The nanobody covered a surface formed by the N-terminal strand and neighbouring helices of its target, a Pseudomonas RelE/ParE family toxin from a type II toxin-antitoxin system. This surface combined an exposed strand edge with hydrophobic and charged side chains.

Target sequence: MKVRFRPEAELELTEARDWYAACAPGLGREFLRALDTCLEGVLLYPQAHPLVHGEVRRALFRQFPYSLTFRIETDGILVISCRHYRQKPISRA

Starting nanobody: ELQLVESGGGLVQAGGSLTVSCAASGFKFSFWSMGWSRQAPGKERELVAYIDPDGTTKYEDTVKGRFTISRDNAKNTLYLQMNSLKPEDTAMYYCARLYGGTPSLAYWGQGTQVTVSG

The two are predicted to dock like this:
């Protein structure tokens, strides 16, 4: 099983991490820790996460107002987006 | 608990060779892209070698042809073989678990020092 990221999701994650790092020392690392916790849940129970459109599912961060969207693939997980709750939903697949 | 533990650093003469290794635990090692970053005093950390879950590799131009990254998924271990070492290669070398191909978006270990004299 493989964990892969769309380039757009990499950019969204980098932007969020950098924004929190600018807010306070160590907060960018806490954002990444929350990402890891979210991904752990996705990898353990991928089908427990609700579909939002097509084959795309959504997982929430616990401590930050962000969510991931992802697709289950034959050999792993593709992370499609990382968006703040106040951003308009993306229909990307 | 996620851990990346580097070892194998040391002092080596210019032109020499050294292998550093990284023991990974607390995550499914074979699922993730991995890399080696280095940081010399007064310089920014730079990703010098990358390997994806399928074994596809990439190298920074300054180390291409001299460094070889490899992984042993059965042992959860990442390697960097460094040949033809130069004083400019002196740095702290960090094992990195990468979120895709973005060099700065990673989990790093504590590092192992490589010092090239001469």

All structures and effects on binding were computed, and none was measured. Residues were numbered sequentially along each chain, without an antibody numbering scheme. Every swap was made in the nanobody, and each mutant was compared with the template, the best design up to that point.

The first mutant carried p.Ser30Tyr in CDR1, where the serine only grazed target Met1. Predicted binding was weaker. The tyrosine remained just as peripheral to Met1, and the contacts did not explain the decline.

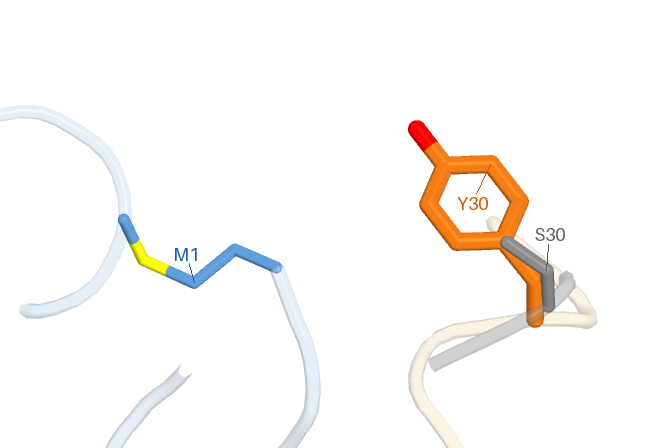
Close-up of p.Ser30Tyr near target Met1, with the old side chain in gray, the new one in orange and the target in blue. In every panel, a dashed line is a polar contact in that particular model; some don't hold up in repeat predictions, and the text doesn't count them.

In CDR3, p.Leu105Arg replaced a leucine that lay against target Leu13, Arg17 and Leu32. Predicted affinity decreased sharply, and the mutant could not be placed reliably on the target. A positive charge was probably ill suited to a hydrophobic patch bordered by an arginine.

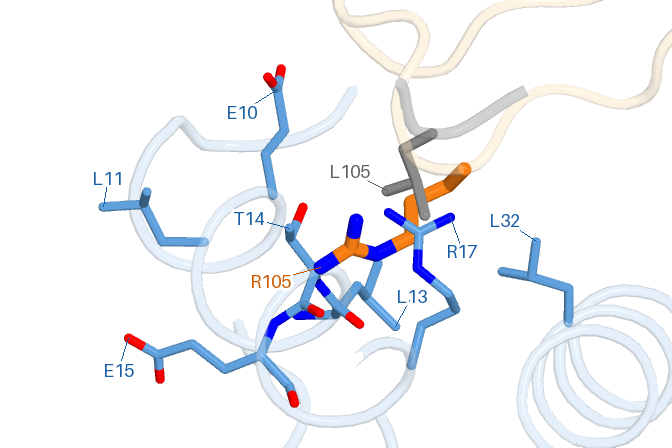
The p.Leu105Arg mutant laid onto the template's pose, among target residues including Leu13, Arg17 and Leu32.

The swap p.Tyr99Arg removed a CDR3 tyrosine that rested on target Phe5, Leu35 and Asp36 and hydrogen-bonded to Asp36. It was strongly disfavored by the calculation. The arginine formed a salt bridge with Asp36 and touched target Phe5 and Leu32, but the nanobody shifted, and its Phe31 lost a backbone hydrogen bond to target Val3. Charge pairing apparently could not replace the fit of the ring.

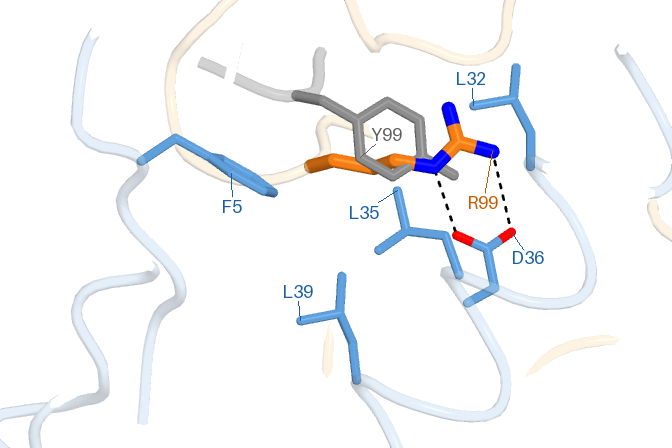
The p.Tyr99Arg swap with target Phe5, Leu32, Leu35, Asp36 and Leu39.

In CDR2, p.Pro53Leu altered a residue that leaned on target Lys2. The swap was predicted to diminish binding. Leucine kept the Lys2 contact, but a hydrogen bond between nanobody Thr102 and target Glu10 disappeared. The rigidity of proline may have helped to seat the loops.

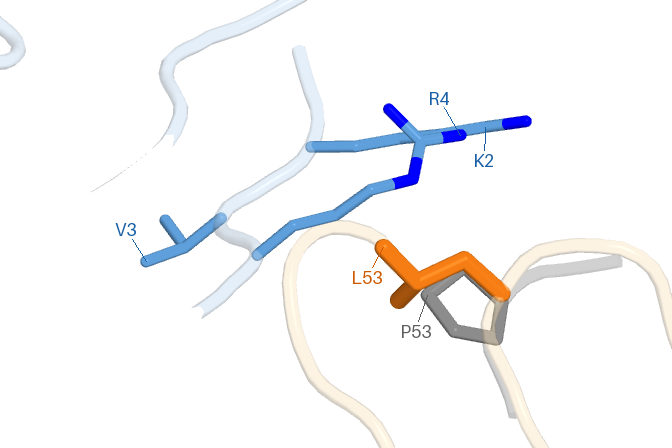
The p.Pro53Leu swap beside target Lys2, Val3 and Arg4.

Position 30 was changed again in p.Ser30Gly, which removed the small side chain near target Met1. Predicted binding was essentially unchanged, and the template was retained. Glycine still brushed Met1, while nanobody Tyr107 gained a hydrogen bond to the backbone of target Arg33 and nanobody Tyr99 lost its packing against target Asp36. The serine side chain seemed to contribute little.

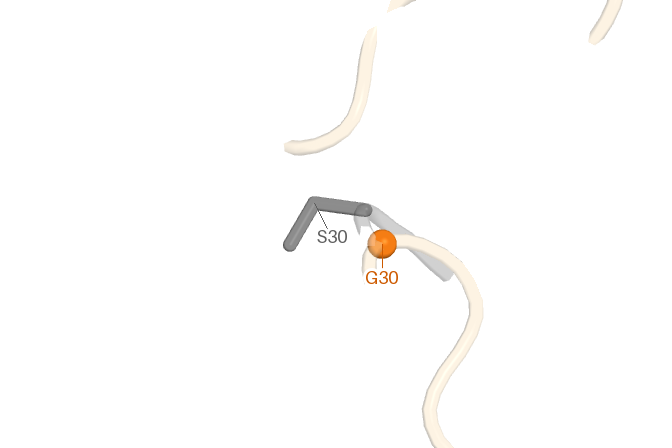
The p.Ser30Gly swap, with no target residue close enough to be drawn.

A double mutant combined p.Tyr99Val with p.Tyr107Phe. Tyr99 had engaged target Phe5, Leu35 and Asp36, whereas Tyr107 had scarcely reached Asp36. The pair was inferior by the score. Val99 kept the Phe5 and Leu35 contacts but lost the hydrogen bond to Asp36, and Phe107 settled against target Leu32, Arg33 and Asp36. The loss at position 99 plausibly outweighed the new packing, although the swaps were not tested separately.

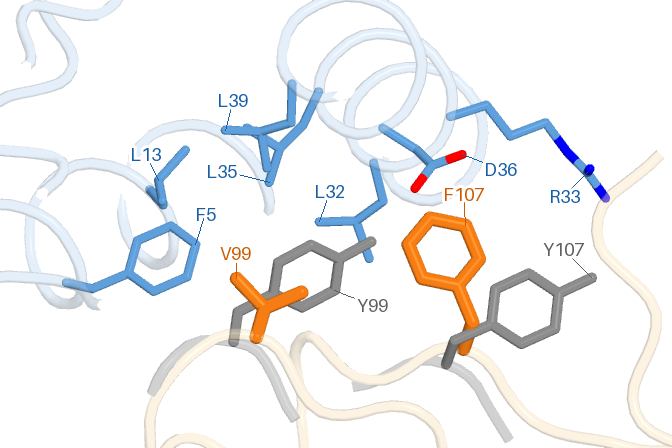
The p.Tyr99Val and p.Tyr107Phe swaps with target residues including Phe5, Leu32, Arg33, Leu35 and Asp36.

In CDR1, p.Phe31Tyr added a hydroxyl to a residue that contacted target Met1 and paired with the backbone of target Val3. Predicted binding was stronger, and this mutant became the template. Tyr31 preserved both interactions and also reached target Leu43, suggesting that the longer side chain covered more surface without disturbing the backbone pairing.

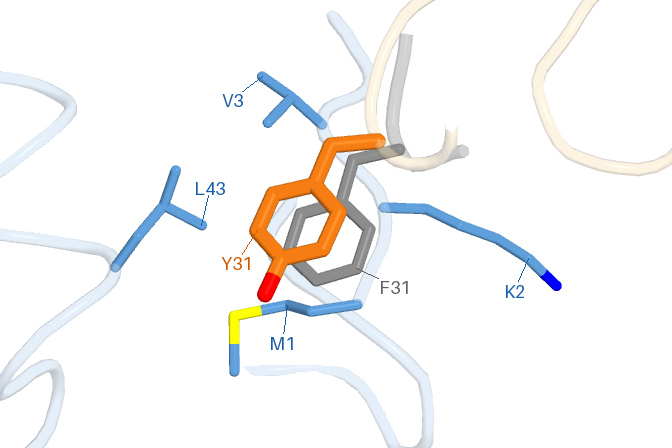
The p.Phe31Tyr swap with target Met1, Lys2, Val3 and Leu43.

On this template, p.Leu105Gly removed the side chain lying against target Leu13, Arg17 and Leu32. Predicted affinity decreased. Glycine made only a glancing contact with Arg17, and although nanobody Tyr99 now touched Leu13, the patch was probably left poorly covered.

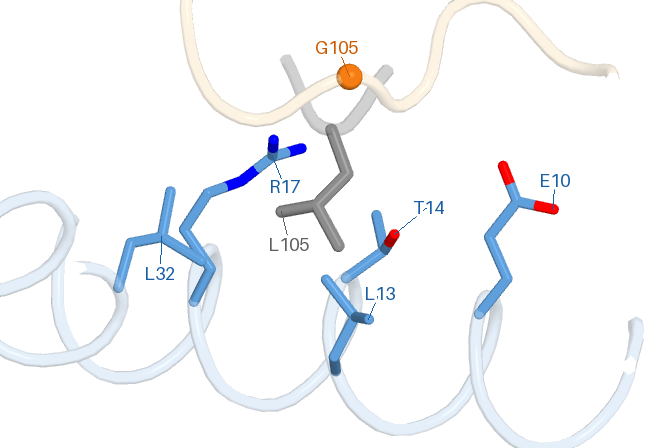
The p.Leu105Gly swap with target Glu10, Leu13, Thr14, Arg17 and Leu32.

The swap p.Leu98Tyr enlarged a CDR3 residue that had no persistent contact with the target. The calculation disfavored it. Tyrosine did not engage the target either, so the interface contacts offered no explanation.

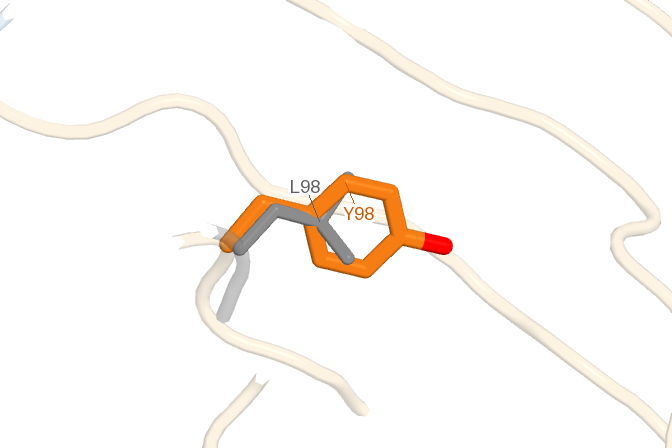
The p.Leu98Tyr swap, with no target residue within drawing range.

Another mutant paired p.Trp32Pro in CDR1 with p.Leu105Ser. The tryptophan had covered target Val3, Phe5 and Leu39, and the leucine target Leu13, Arg17 and Leu32. Predicted binding was far weaker. Pro32 made no lasting contact, Ser105 hydrogen-bonded to target Glu10, and the pose shifted, breaking the backbone bond from nanobody Tyr31 to Val3 and a salt bridge from nanobody Asp54 to target Arg4. The loss of large hydrophobic side chains was a likely cause, but neither swap could be blamed individually.

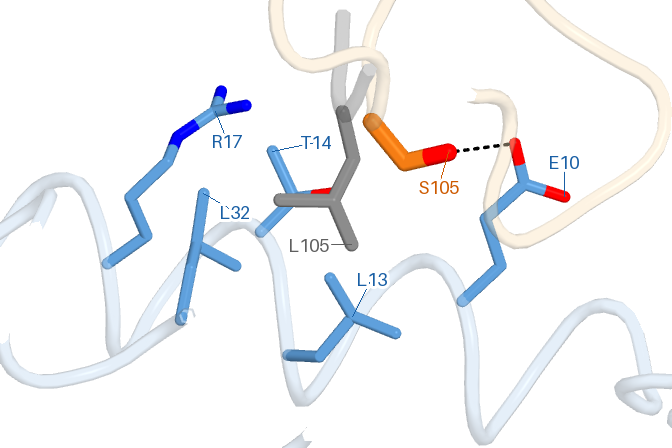
The p.Leu105Ser swap of the double mutant, with target Glu10, Leu13, Thr14, Arg17 and Leu32.

The swaps p.Tyr99Gln and p.Ser104Glu were also made together. In this template Tyr99 touched target Phe5, Leu32 and Leu35 and bonded to Asp36, while the Ser104 backbone bonded to target Arg17. The mutant was markedly inferior by the score and yielded no dependable pose. Glutamine presumably lacked the hydrophobic face of the ring, though the glutamate's share of the effect remained unknown.

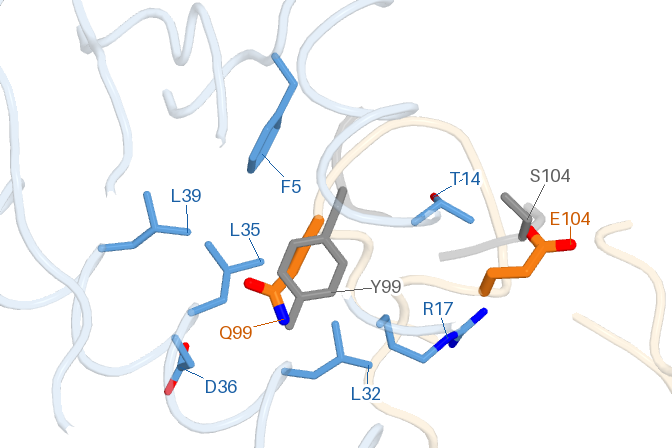
The p.Tyr99Gln and p.Ser104Glu swaps with target residues including Phe5, Arg17, Leu35 and Asp36.

The single swap p.Tyr99Ile put an aliphatic side chain in place of the same ring, amid target Phe5, Leu32, Leu35 and Asp36. It was predicted to diminish binding greatly. Isoleucine touched Phe5 and Leu35 but could not hydrogen-bond to Asp36, and nanobody Leu105 moved from target Arg17 and Leu32 toward Thr14. Together with the earlier mutants, this suggested that the site called for both aromatic bulk and a hydrogen-bond donor.

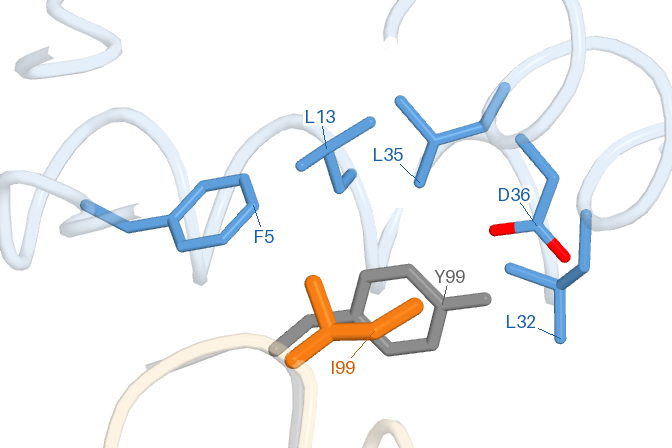
The p.Tyr99Ile swap with target Phe5, Leu13, Leu32, Leu35 and Asp36.

Further along CDR3, p.Pro103Leu replaced a proline that made no sustained contact with the target. Predicted affinity increased, and the swap was carried forward with Tyr31. Leu103 did not steadily touch the target either, but nanobody Asp52 gained a salt bridge with target Arg4, and nanobody Ser104 a hydrogen bond to target Glu10. The benefit was probably indirect, arising from a less constrained loop backbone.

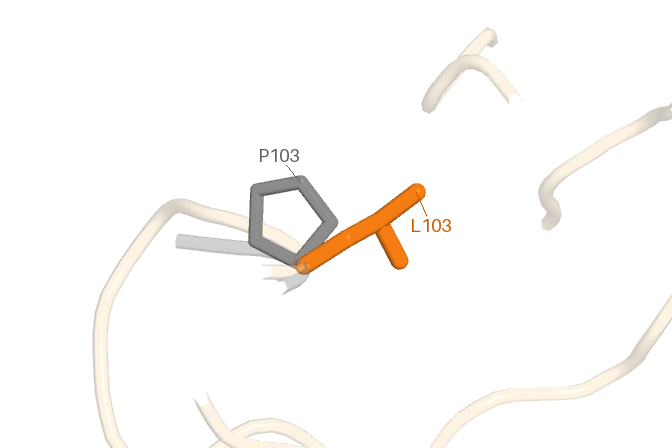
The p.Pro103Leu swap, with no target residue near enough to be shown.

The swap p.Ala106Pro changed another CDR3 residue without a stable target contact. Predicted binding was weaker. Pro106 stayed off the target, the salt bridge from nanobody Asp52 to target Arg4 was lost, and nanobody Ser104 gave up hydrogen bonds to target Glu10 and Thr14. Next to Leu105, proline may have stiffened the loop in a less suitable shape.

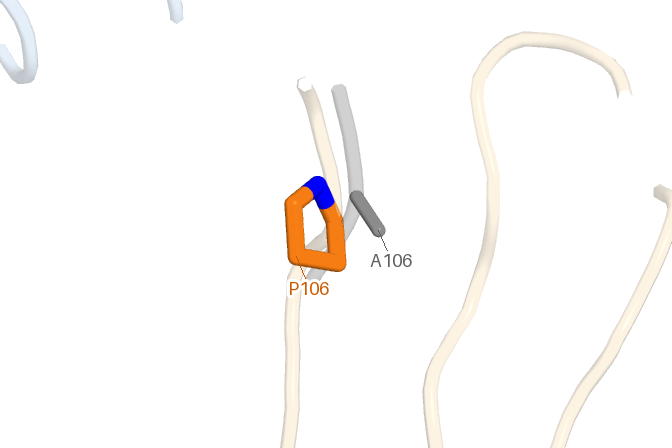
The p.Ala106Pro swap, with no target residue close enough to appear.

The swaps p.Leu105Gly and p.Ala106Pro were then combined on the same template, in which the leucine lay on target Leu13, Arg17 and Leu32 and the alanine remained unengaged. The pair was predicted to boost binding and entered the template. Gly105 only skimmed Leu32, but Pro106 now sat against target Arg29 and Leu32, with a backbone hydrogen bond to Arg29. Nanobody Leu103 moved onto target Leu13 and Thr14, while some contacts were lost, including the salt bridge from nanobody Asp52 to target Arg4.

Each swap had been disfavored alone. Glycine probably gave the loop the freedom to bring Pro106 and Leu103 onto the surface vacated by Leu105. Because the glycine had been tested singly only while position 103 was proline, the gain may also have depended on Leu103.

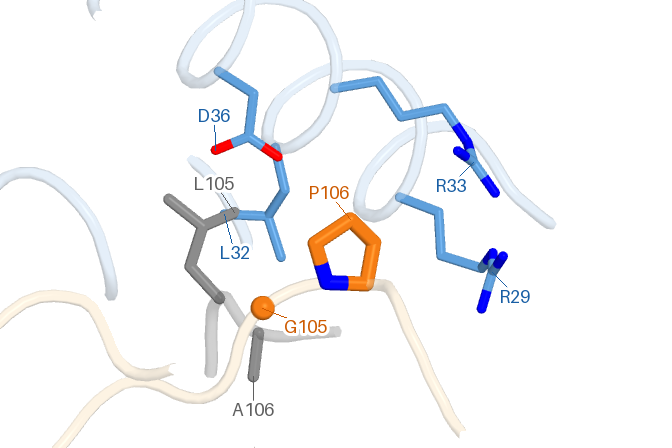
The p.Leu105Gly and p.Ala106Pro swaps, with the earlier nanobody laid onto the new pose, beside target Arg29, Leu32, Arg33 and Asp36.

The swap p.Gly100Ala added a methyl group to a CDR3 residue that lightly touched target Phe5 and Glu10. Predicted affinity decreased steeply. Alanine pressed against both residues and nanobody Pro106 reached target Arg33, but nanobody Tyr107 lost its hydrogen bond to target Asp36. The added contacts may have reflected crowding, or the loop may have needed a backbone conformation that suits glycine.

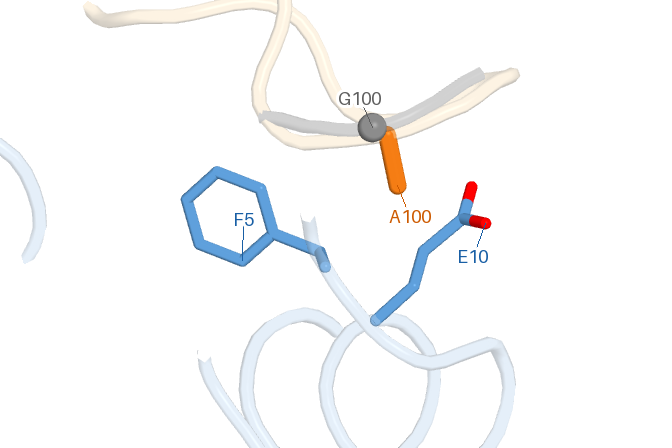
The p.Gly100Ala swap with target Phe5 and Glu10.

The best design carried p.Phe31Tyr, p.Pro103Leu, p.Leu105Gly and p.Ala106Pro. Its predicted binding was far stronger than that of the starting nanobody, and its interface was modelled with confidence.

Final nanobody: ELQLVESGGGLVQAGGSLTVSCAASGFKFSYWSMGWSRQAPGKERELVAYIDPDGTTKYEDTVKGRFTISRDNAKNTLYLQMNSLKPEDTAMYYCARLYGGTLSGPYWGQGTQVTVSG

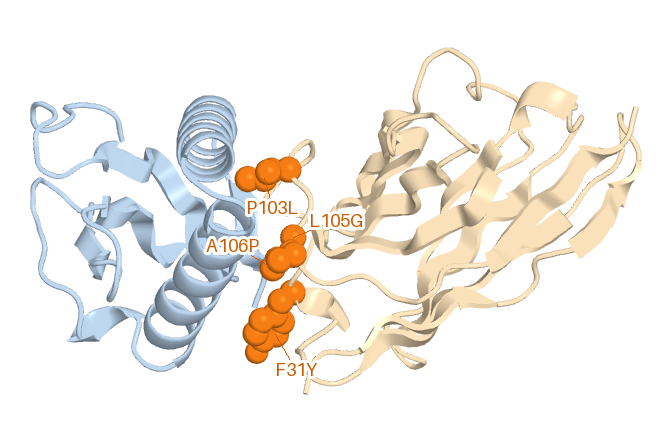
The whole final complex, with the target in pale blue, the nanobody in pale orange and the side chains that differ from the start as orange spheres.

Overall, the predictions favored a binder with a tyrosine at position 99, its ring among target Phe5, Leu32, Leu35 and Leu39 and its hydroxyl available to Asp36, which also engaged nanobody Arg97 and Tyr107. In CDR1 they favored aromatic residues, with Tyr31 on target Met1 and Leu43 and backbone-paired to Val3, and Trp32 over target Val3 and Leu39. In CDR2, Pro53 lay on target Lys2, and the acidic Asp54 paired with target Lys2 and Arg4. The preferred CDR3 kept glycine at position 100, hydrogen-bonded to target Glu10 through Gly101 and Thr102, and covered target Leu13 and Leu32 with nonpolar side chains, either Leu105 or, better, Leu103 and Pro106 accompanied by Gly105.

The calculation disfavored every mutant lacking Tyr99, as well as alanine at 100, arginine at 105, leucine at 53 and tyrosine at 30 or 98. It also disfavored removing Leu105 without replacing its packing, and introducing Pro106 without the neighbouring glycine.